The starting design was a 67-residue minibinder that lay against its target, a carboxypeptidase regulatory-like domain-containing protein from Planctomycetia, mainly through its N-terminal loop and third helix. All structures and outcomes described here were computed from predicted models of the interface; none was measured.

Target sequence: MLRHVAVASLLLSAVGCGSDVPFEYLRVQGRLTYEDGSVIPASGIRLQFVPVDAQPVDGAYPRPASADVDAQGNFKNVTSYKYGDGLIPGKHKVAIFYANDKDGKLLVPKEFTHAGTTSLVVDTADAPFEMKVPKP

Starting design: QYHFPDEPPKDPESIREMLEAAREFAKRSPEFRRIYDRFIAENPGRYSERAVARFYNAFAYLYLQAQ

The two are predicted to dock like this:
């Protein structure tokens, strides 16, 4: 029974389902680690994805997306408008929030904590993402 | 530096904080200044949820892309 509804939902999902704006989303996931593959030892890390390629359509602007990073460095539910809907196709800058230890010490280089300074860029065509940062 | 929430703000204090940051950005972005001035003119009283969401999207796009 659920499979019949899922088929109809797939049709709707292909036309920008779940958004008041004229954008399509691709479900994506990835992993964030240090360059040596080790986990960043912070809880509650949150990513901001800022579209680089997407342009406004009919006065509607694309919204930044977000994701929570789990204890193993994985992120699965990248969200632009509705939980888990993914990213607008193309390149996105990635900022890292809340990558601090219990004493408030930043565990990634400061430049990665703002969309304006980050050198992290992902392309939806390359998902699943393997994102690596140097140690601070 | 204004930290954009994951979703458009809905409570009056969060909206005010966003508009304060937006006003500062409007001083250095003529394109955004027109958007900001239009929003203020069109919303002289209480801000509708839809109007705030549209403004948030435009502000985030232009501000974050300006880098």
């Amino acid at each position: 029974m659920l499979r019949h509804v899922a088929v109809a939902s797939l049709l709707l999902s292909a036309v920008g389902c779940g958004s008041d704006v004229p954008f399509e989303y691709l479900r994506v996931q990835g992993r964030l680690t240090y360059e040596d593959g080790s986990v960043i030892p912070a809880s509650g890390i949150r990513l901001q994805f800022v579209p680089v390629d997407a342009q406004p359509v009919d006065g509607a602007y694309p919204r930044p997306a977000s994701a929570d990073v789990d204890a193993q460095g994985n992120f699965k539910n990248v969200t632009s408008y509705k939980y888990g809907d993914g990213l607008i196709p193309g390149k996105h800058k990635v900022a890292i929030f809340y990558a601090n230890d219990k004493d408030g010490k930043l565990l990634v280089p400061k430049e990665f904590t703002h969309a304006g300074t980050t050198s992290l860029v992902v392309d939806t065509a390359d998902a699943p993402f393997e994102m690596k940062v140097p140690k601070p | 530096q204004y930290h954009f929430p994951d979703e458009p703000p809905k409570d009056p204090e969060s909206i005010r904080e966003m508009l304060e940051a937006a006003r500062e950005f409007a001083k250095r972005s003529p394109e955004f200044r027109r958007i900001y001035d239009r929003f203020i003119a069109e919303n002289p009283g209480r801000y509708s949820e839809r109007a705030v969401a549209r403004f948030y999207n435009a502000f985030a796009y232009l501000y974050l892309q300006a880098q």

In the binder's loop, His3 rested on target Phe97, Asp6 formed a salt bridge with target Arg46, and Pro8 met target Arg63. Helix 3 ran across target Val50, Pro56 and the loop from Tyr61 to Pro64. Both chains had a tyrosine at position 61, and the two touched. Each candidate was made from, and compared with, the best design so far, termed the template.

The first candidate combined p.His3Ala and p.Tyr56Phe, and computed binding went down. Alanine lacked the ring that had lain on target Phe97, while Phe56 in helix 3 did not keep the tyrosine's contact with target Arg63. Binder Leu64 also left target Pro64. Either substitution could have been responsible.

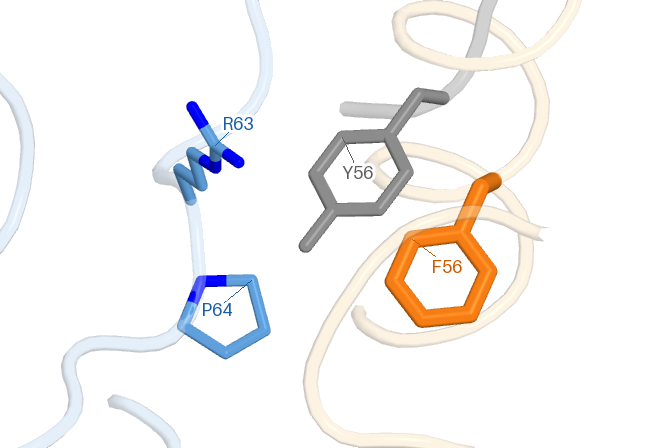
The p.Tyr56Phe site, with the old side chain in gray, the new one in orange, and target Arg63 and Pro64 in blue. These views use one predicted model apiece and draw its polar contacts as dashes; the text follows the consensus of the predictions, so the two can differ.

With p.Ile35Lys and p.Ala60Asn, the modelled interface deteriorated severely, and the binder could not be placed reliably. In the template, Ile35 of helix 2 had touched target Tyr61, and Ala60 of helix 3 had sat on target Pro64. A charge at the former nonpolar contact, or a larger polar group at the latter, may have been poorly tolerated.

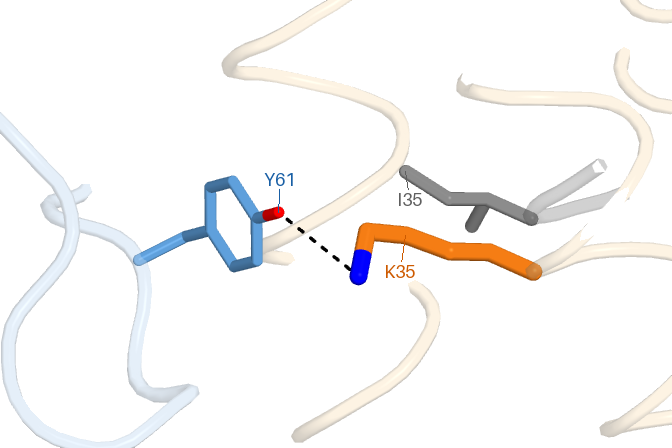
The p.Ile35Lys substitution beside target Tyr61.

A candidate carrying p.Gln1Met and p.Asn57Asp was predicted to bind more tightly. The N-terminal methionine settled against target His114, which glutamine had only grazed. In helix 3, Asp57 turned a hydrogen bond to target Arg63 into a salt bridge, although its contact with target Tyr61 lapsed in this model. Adding a complementary charge without extra bulk plausibly helped, as might the new terminal packing. Both substitutions entered the template.

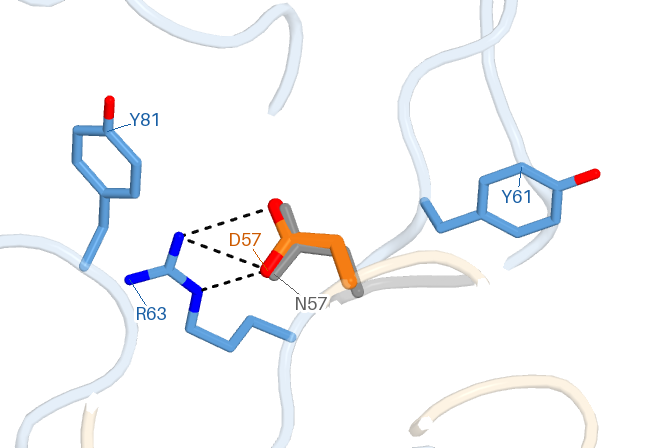
The p.Asn57Asp substitution with target Tyr61, Arg63 and Tyr81.

Computed binding fell sharply with p.Arg54Phe and p.Gln67Leu, which yielded no dependable arrangement of the complex. Binder Arg54, in helix 3, had only brushed target Gly59, and the terminal Gln67 had lain against target Gly116. Both changes made polar positions hydrophobic, but these modest contacts did not explain so large a loss.

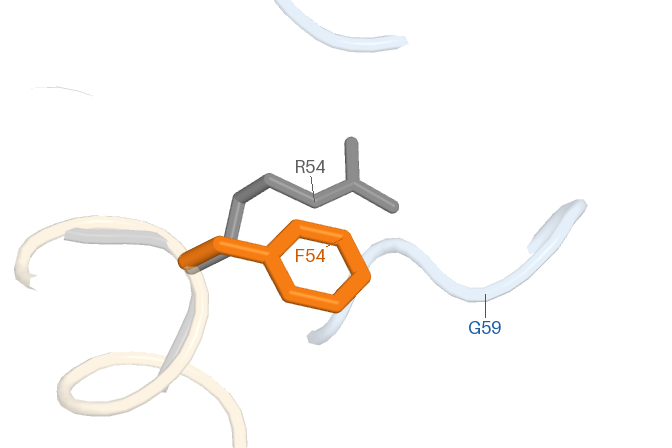
The p.Arg54Phe substitution near target Gly59, superimposed on the template's pose.

When p.His3Arg and p.Phe4Met were introduced into the N-terminal loop, the modelled interface improved. Arg3 kept the contact with target Phe97 and added a hydrogen bond to target Tyr98, as suits a long side chain with a polar tip. Met4 lightly touched target Gln48, whereas phenylalanine had lacked a consistent partner, and binder Leu64 also reached Gln48. The pair was carried forward, its separate contributions unresolved.

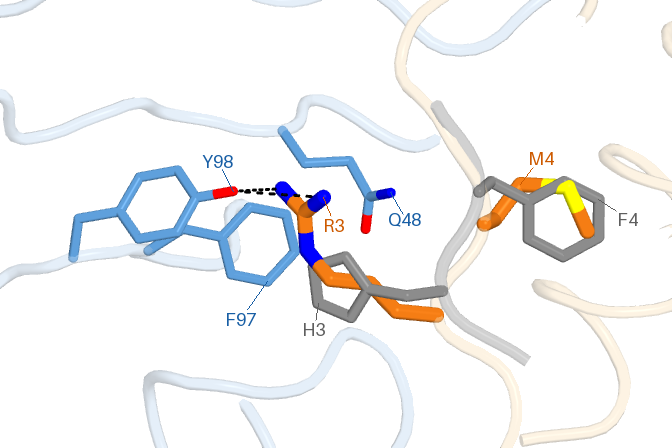
The p.His3Arg and p.Phe4Met substitutions with target Gln48, Phe97 and Tyr98.

The candidate with p.Arg3Leu and p.Tyr61Arg was predicted to bind far more weakly, and its position on the target became uncertain. Leucine could not reproduce the arginine's hydrogen bond to target Tyr98. Binder Tyr61, in helix 3, had nestled among target Pro56, Tyr61 and Pro62 while hydrogen bonding to the backbone of Ala54. A flexible cation was probably a poor match for that cluster of rings, though neither change was tested alone.

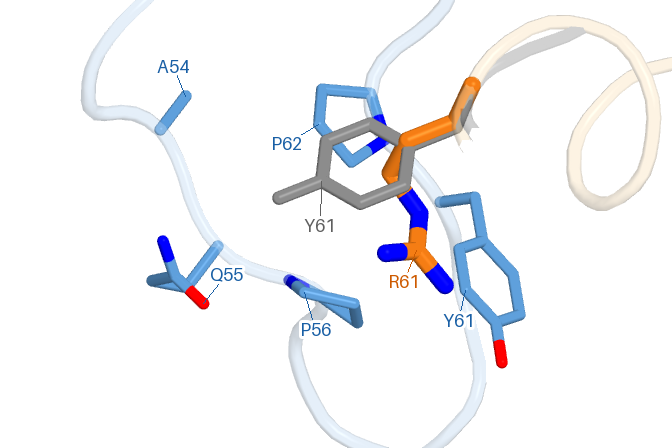
The p.Tyr61Arg substitution laid onto the template's pose, with target Ala54, Gln55, Pro56, Tyr61 and Pro62.

Pairing p.Asp6Glu with p.Leu64Phe lowered computed binding. Glu6 preserved the salt bridge to target Arg46, but its packing moved from Arg46 and Ser66 to target Phe97 and Tyr98, with a hydrogen bond to the latter. In helix 3, Phe64 retained target Val50 and Pro64 and exchanged Gln48 for Ala115. Binder Gln65 lost its hydrogen bond to the backbone of target Pro51. The larger side chains may have disturbed the fit despite finding new partners.

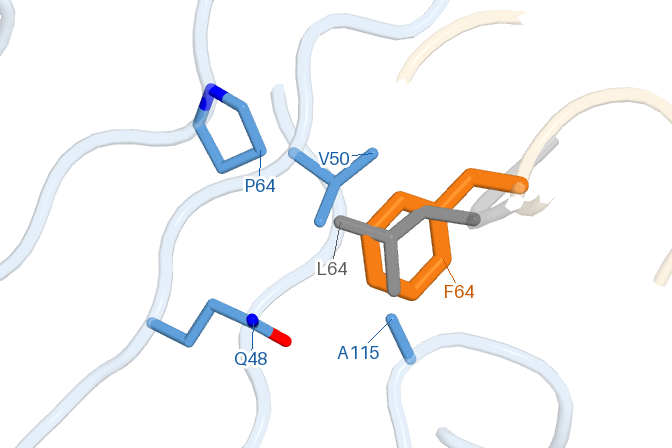
The p.Leu64Phe substitution among target Gln48, Val50, Pro64 and Ala115.

The helix 3 substitutions p.Asp57Trp and p.Gln65Glu caused the modelled interface to deteriorate greatly, leaving no trustworthy binding geometry. Tryptophan removed the charge that had paired with target Arg63 and added considerable bulk. Glutamate, unlike glutamine, had no side-chain donor to offer the backbone of target Pro51. Either loss of complementarity could have contributed.

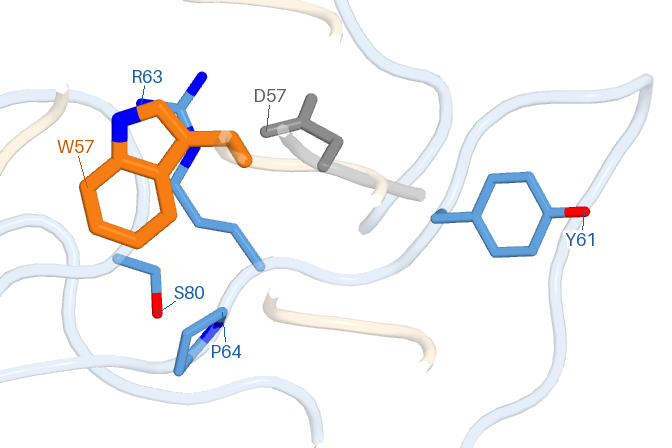
The p.Asp57Trp substitution overlaid on the template's pose, with target Tyr61, Arg63, Pro64 and Ser80.

For p.Pro8Ala with p.Tyr56Arg, computed binding went down steeply. Both original residues had leaned on target Arg63. Ala8 no longer held that contact, and Arg56 brought a positive charge close to the target's own, suggesting repulsion alongside lost packing. Binder Asp6 also parted from target Ser66, and binder Gln65 from the backbone of target Pro51.

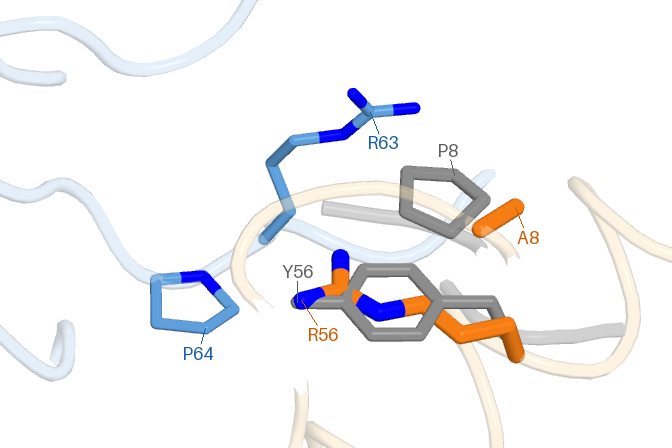
The p.Tyr56Arg and p.Pro8Ala substitutions with target Arg63 and Pro64.

The combination of p.Asp6Thr and p.Leu62Phe was predicted to bind much more tightly and became the template. Thr6 replaced the salt bridge to target Arg46 with a hydrogen bond and lay against both Arg46 and Phe97. Nearby, binder Arg3 traded its bond to target Tyr98 for bonds to the backbones of target Ile96 and Thr113, and the backbone of binder Met4 bonded to target Gln48. In helix 3, Phe62 met target Tyr61 as leucine had, while binder Tyr61 lost its bond to target Ala54 and binder Leu64 left Gln48. The compact threonine may have seated the loop better, and phenylalanine may have suited its aromatic partner, but the gain could not be apportioned.

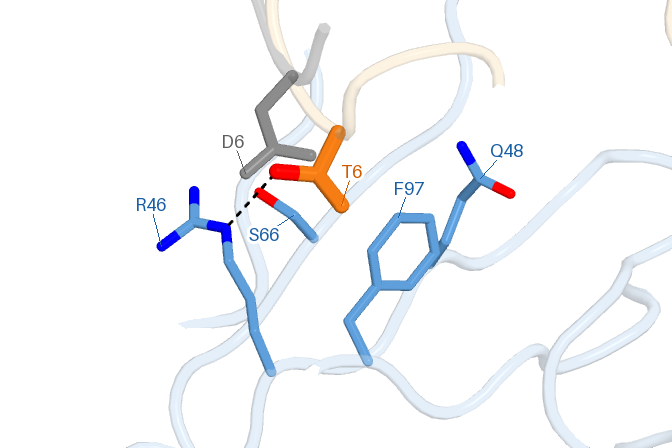
The p.Asp6Thr substitution with target Arg46, Gln48, Ser66 and Phe97.

After p.Met4Gln and p.Ala53Arg, the modelled interface deteriorated markedly. Gln4 only skimmed target Gln48 and Phe97, and its backbone hydrogen bond was gone. In helix 3, a small residue at the edge of target Arg63 gave way to a like charge, and binder Pro8 lost its contact with that arginine. As at position 56, repulsion was a plausible contributor.

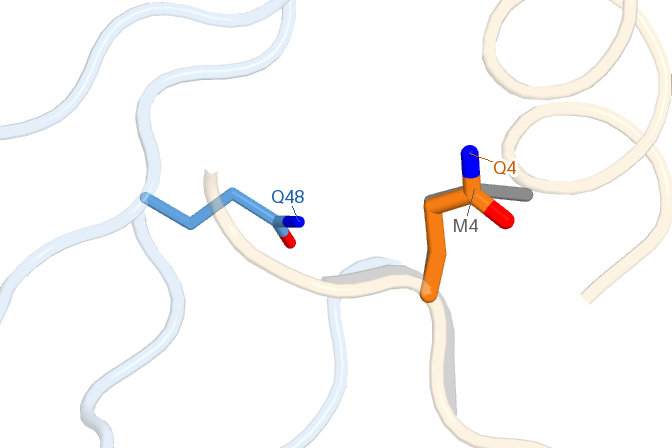
The p.Met4Gln substitution beside target Gln48.

Weaker binding was predicted for p.Ala58Phe with p.Gln67Tyr. The terminal Tyr67 gained a main-chain hydrogen bond with the backbone of target Gly116. Phe58 in helix 3 still touched target Tyr61, but binder Ile35 and Asp57 no longer did, suggesting that the large ring had crowded its neighbours away from their shared partner.

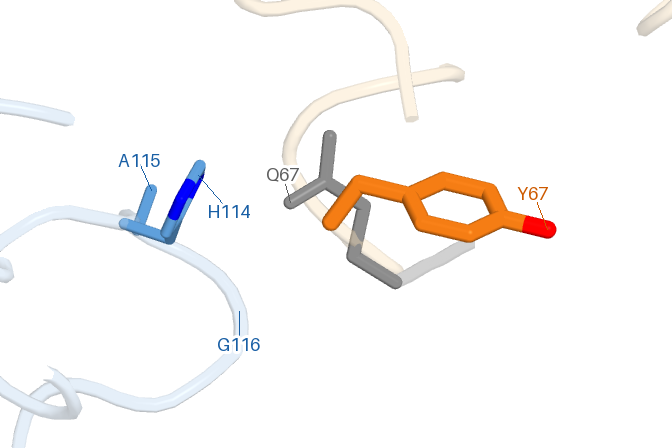
The p.Gln67Tyr substitution with target His114, Ala115 and Gly116.

Computed binding dropped substantially in the candidate bearing p.Thr6Glu and p.Phe62His. Glu6 restored a salt bridge to target Arg46, and the more polar His62 remained against target Tyr61. However, the hydrogen bonds from binder Arg3 to the target backbone disappeared, as did that from binder Met4 to target Gln48. That network had also been absent with aspartate at position 6, so it may have depended on threonine and been worth more than the ion pair.

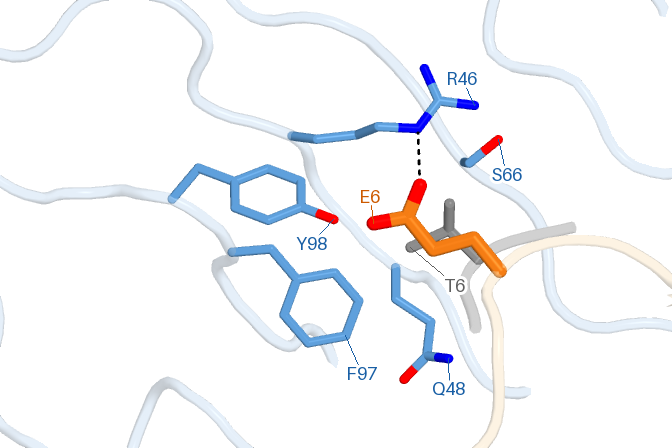
The p.Thr6Glu substitution with target Arg46, Gln48, Ser66, Phe97 and Tyr98.

With p.Ile35Phe and p.Phe62Asn, the design was predicted to bind more weakly. Both positions had adjoined target Tyr61, but Phe35 made no lasting contact and the short, polar Asn62 scarcely reached it. Binder Asp57 also left that ring, and binder Thr6 lost its hydrogen bond to target Arg46. Packing around the tyrosine appeared to depend on shape as well as hydrophobicity.

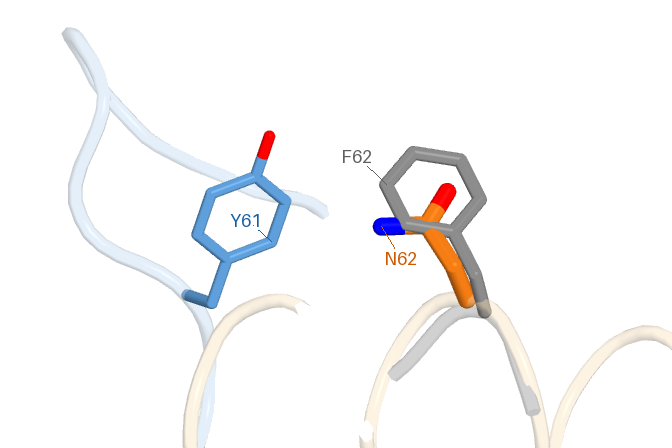
The p.Phe62Asn substitution beside target Tyr61.

The loop substitutions p.Met4Tyr and p.Glu7Gln brought computed binding down. Tyr4 maintained the backbone hydrogen bond to target Gln48, whereas Gln7 reduced a salt bridge with target Arg46 to a glancing contact. Because glutamine resembles glutamate in size, the lost charge offered the simplest explanation, although a cost from the tyrosine could not be excluded.

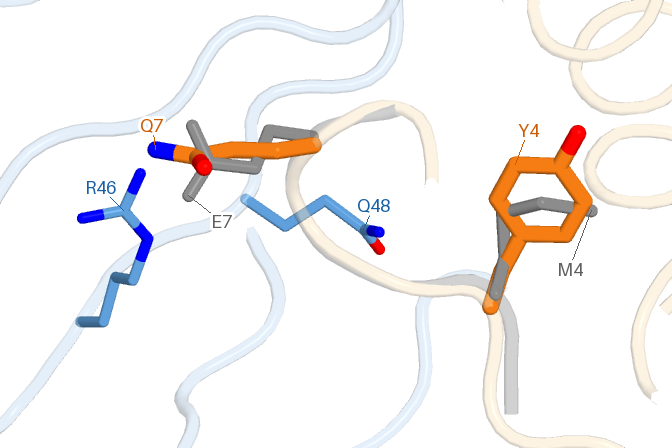
The p.Met4Tyr and p.Glu7Gln substitutions with target Arg46 and Gln48.

The modelled interface deteriorated strongly with p.Glu7Leu and p.Ala60Glu. Leu7 forfeited the salt bridge to target Arg46, and Glu60 set a larger, charged group against target Pro64. The binder shifted: its Arg3 lost target Ile96, Phe97 and Thr113, while its Arg54 and Tyr61 bonded to the backbones of target Asp58 and Asp53, respectively. These new contacts evidently did not compensate. Together with the earlier asparagine, this suggested a preference for a small nonpolar residue at position 60, though neither replacement was isolated.

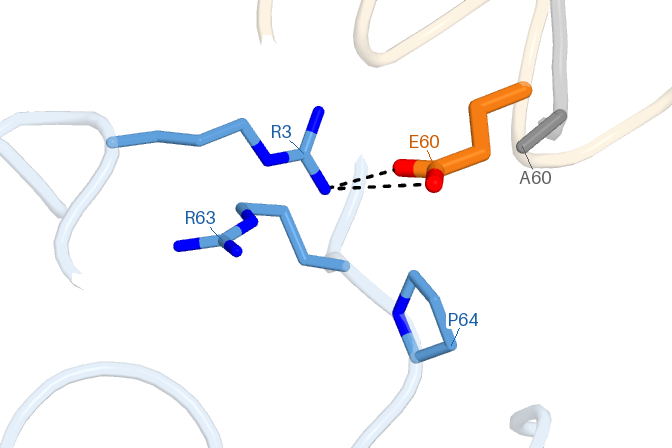
The p.Ala60Glu substitution with the target's Arg3, Arg63 and Pro64.

The best design overall retained p.Gln1Met, p.His3Arg, p.Phe4Met, p.Asp6Thr, p.Asn57Asp and p.Leu62Phe. It was predicted to bind far more tightly than the starting design, and its interface was modelled with confidence.

Final design: MYRMPTEPPKDPESIREMLEAAREFAKRSPEFRRIYDRFIAENPGRYSERAVARFYDAFAYFYLQAQ

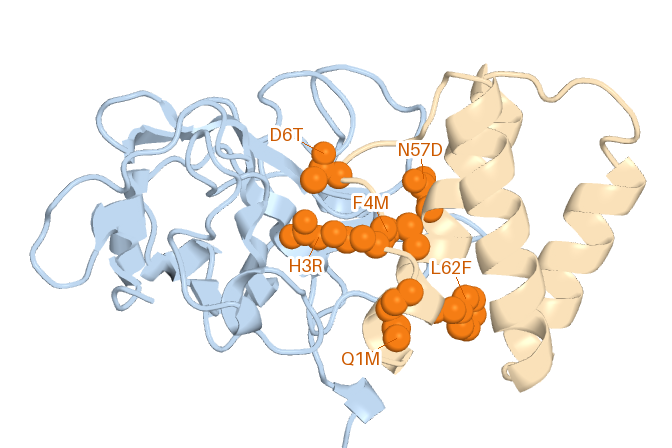
The whole final complex, with the target in pale blue, the binder in pale orange, and side chains that differ from the start as orange spheres.

Because substitutions came in pairs, preferences at single positions remained inferences. In the binder's N-terminal loop, the predictions favored arginine at 3 to cover target Phe97 and bond to the target backbone, methionine at 4 with its backbone bonded to target Gln48, and a compact threonine at 6 beside an acidic residue at 7 to engage target Arg46. Around target Arg63, they favored a short carboxylate at binder position 57, supported by Pro8 and Tyr56.

The rest of the favored interface was largely nonpolar. Binder Ile35, a small Ala58 and the aromatic Tyr61 and Phe62 gathered around target Tyr61, while binder Ala60 and Leu64 met target Pro64 and Val50, respectively. The predictions argued against positive charge at binder positions 53 and 56, glutamate at 6, loss of the acid at 7, extra bulk at 35, 57, 58, 60 or 64, and more polar or charged replacements at 35, 60, 61 and 62.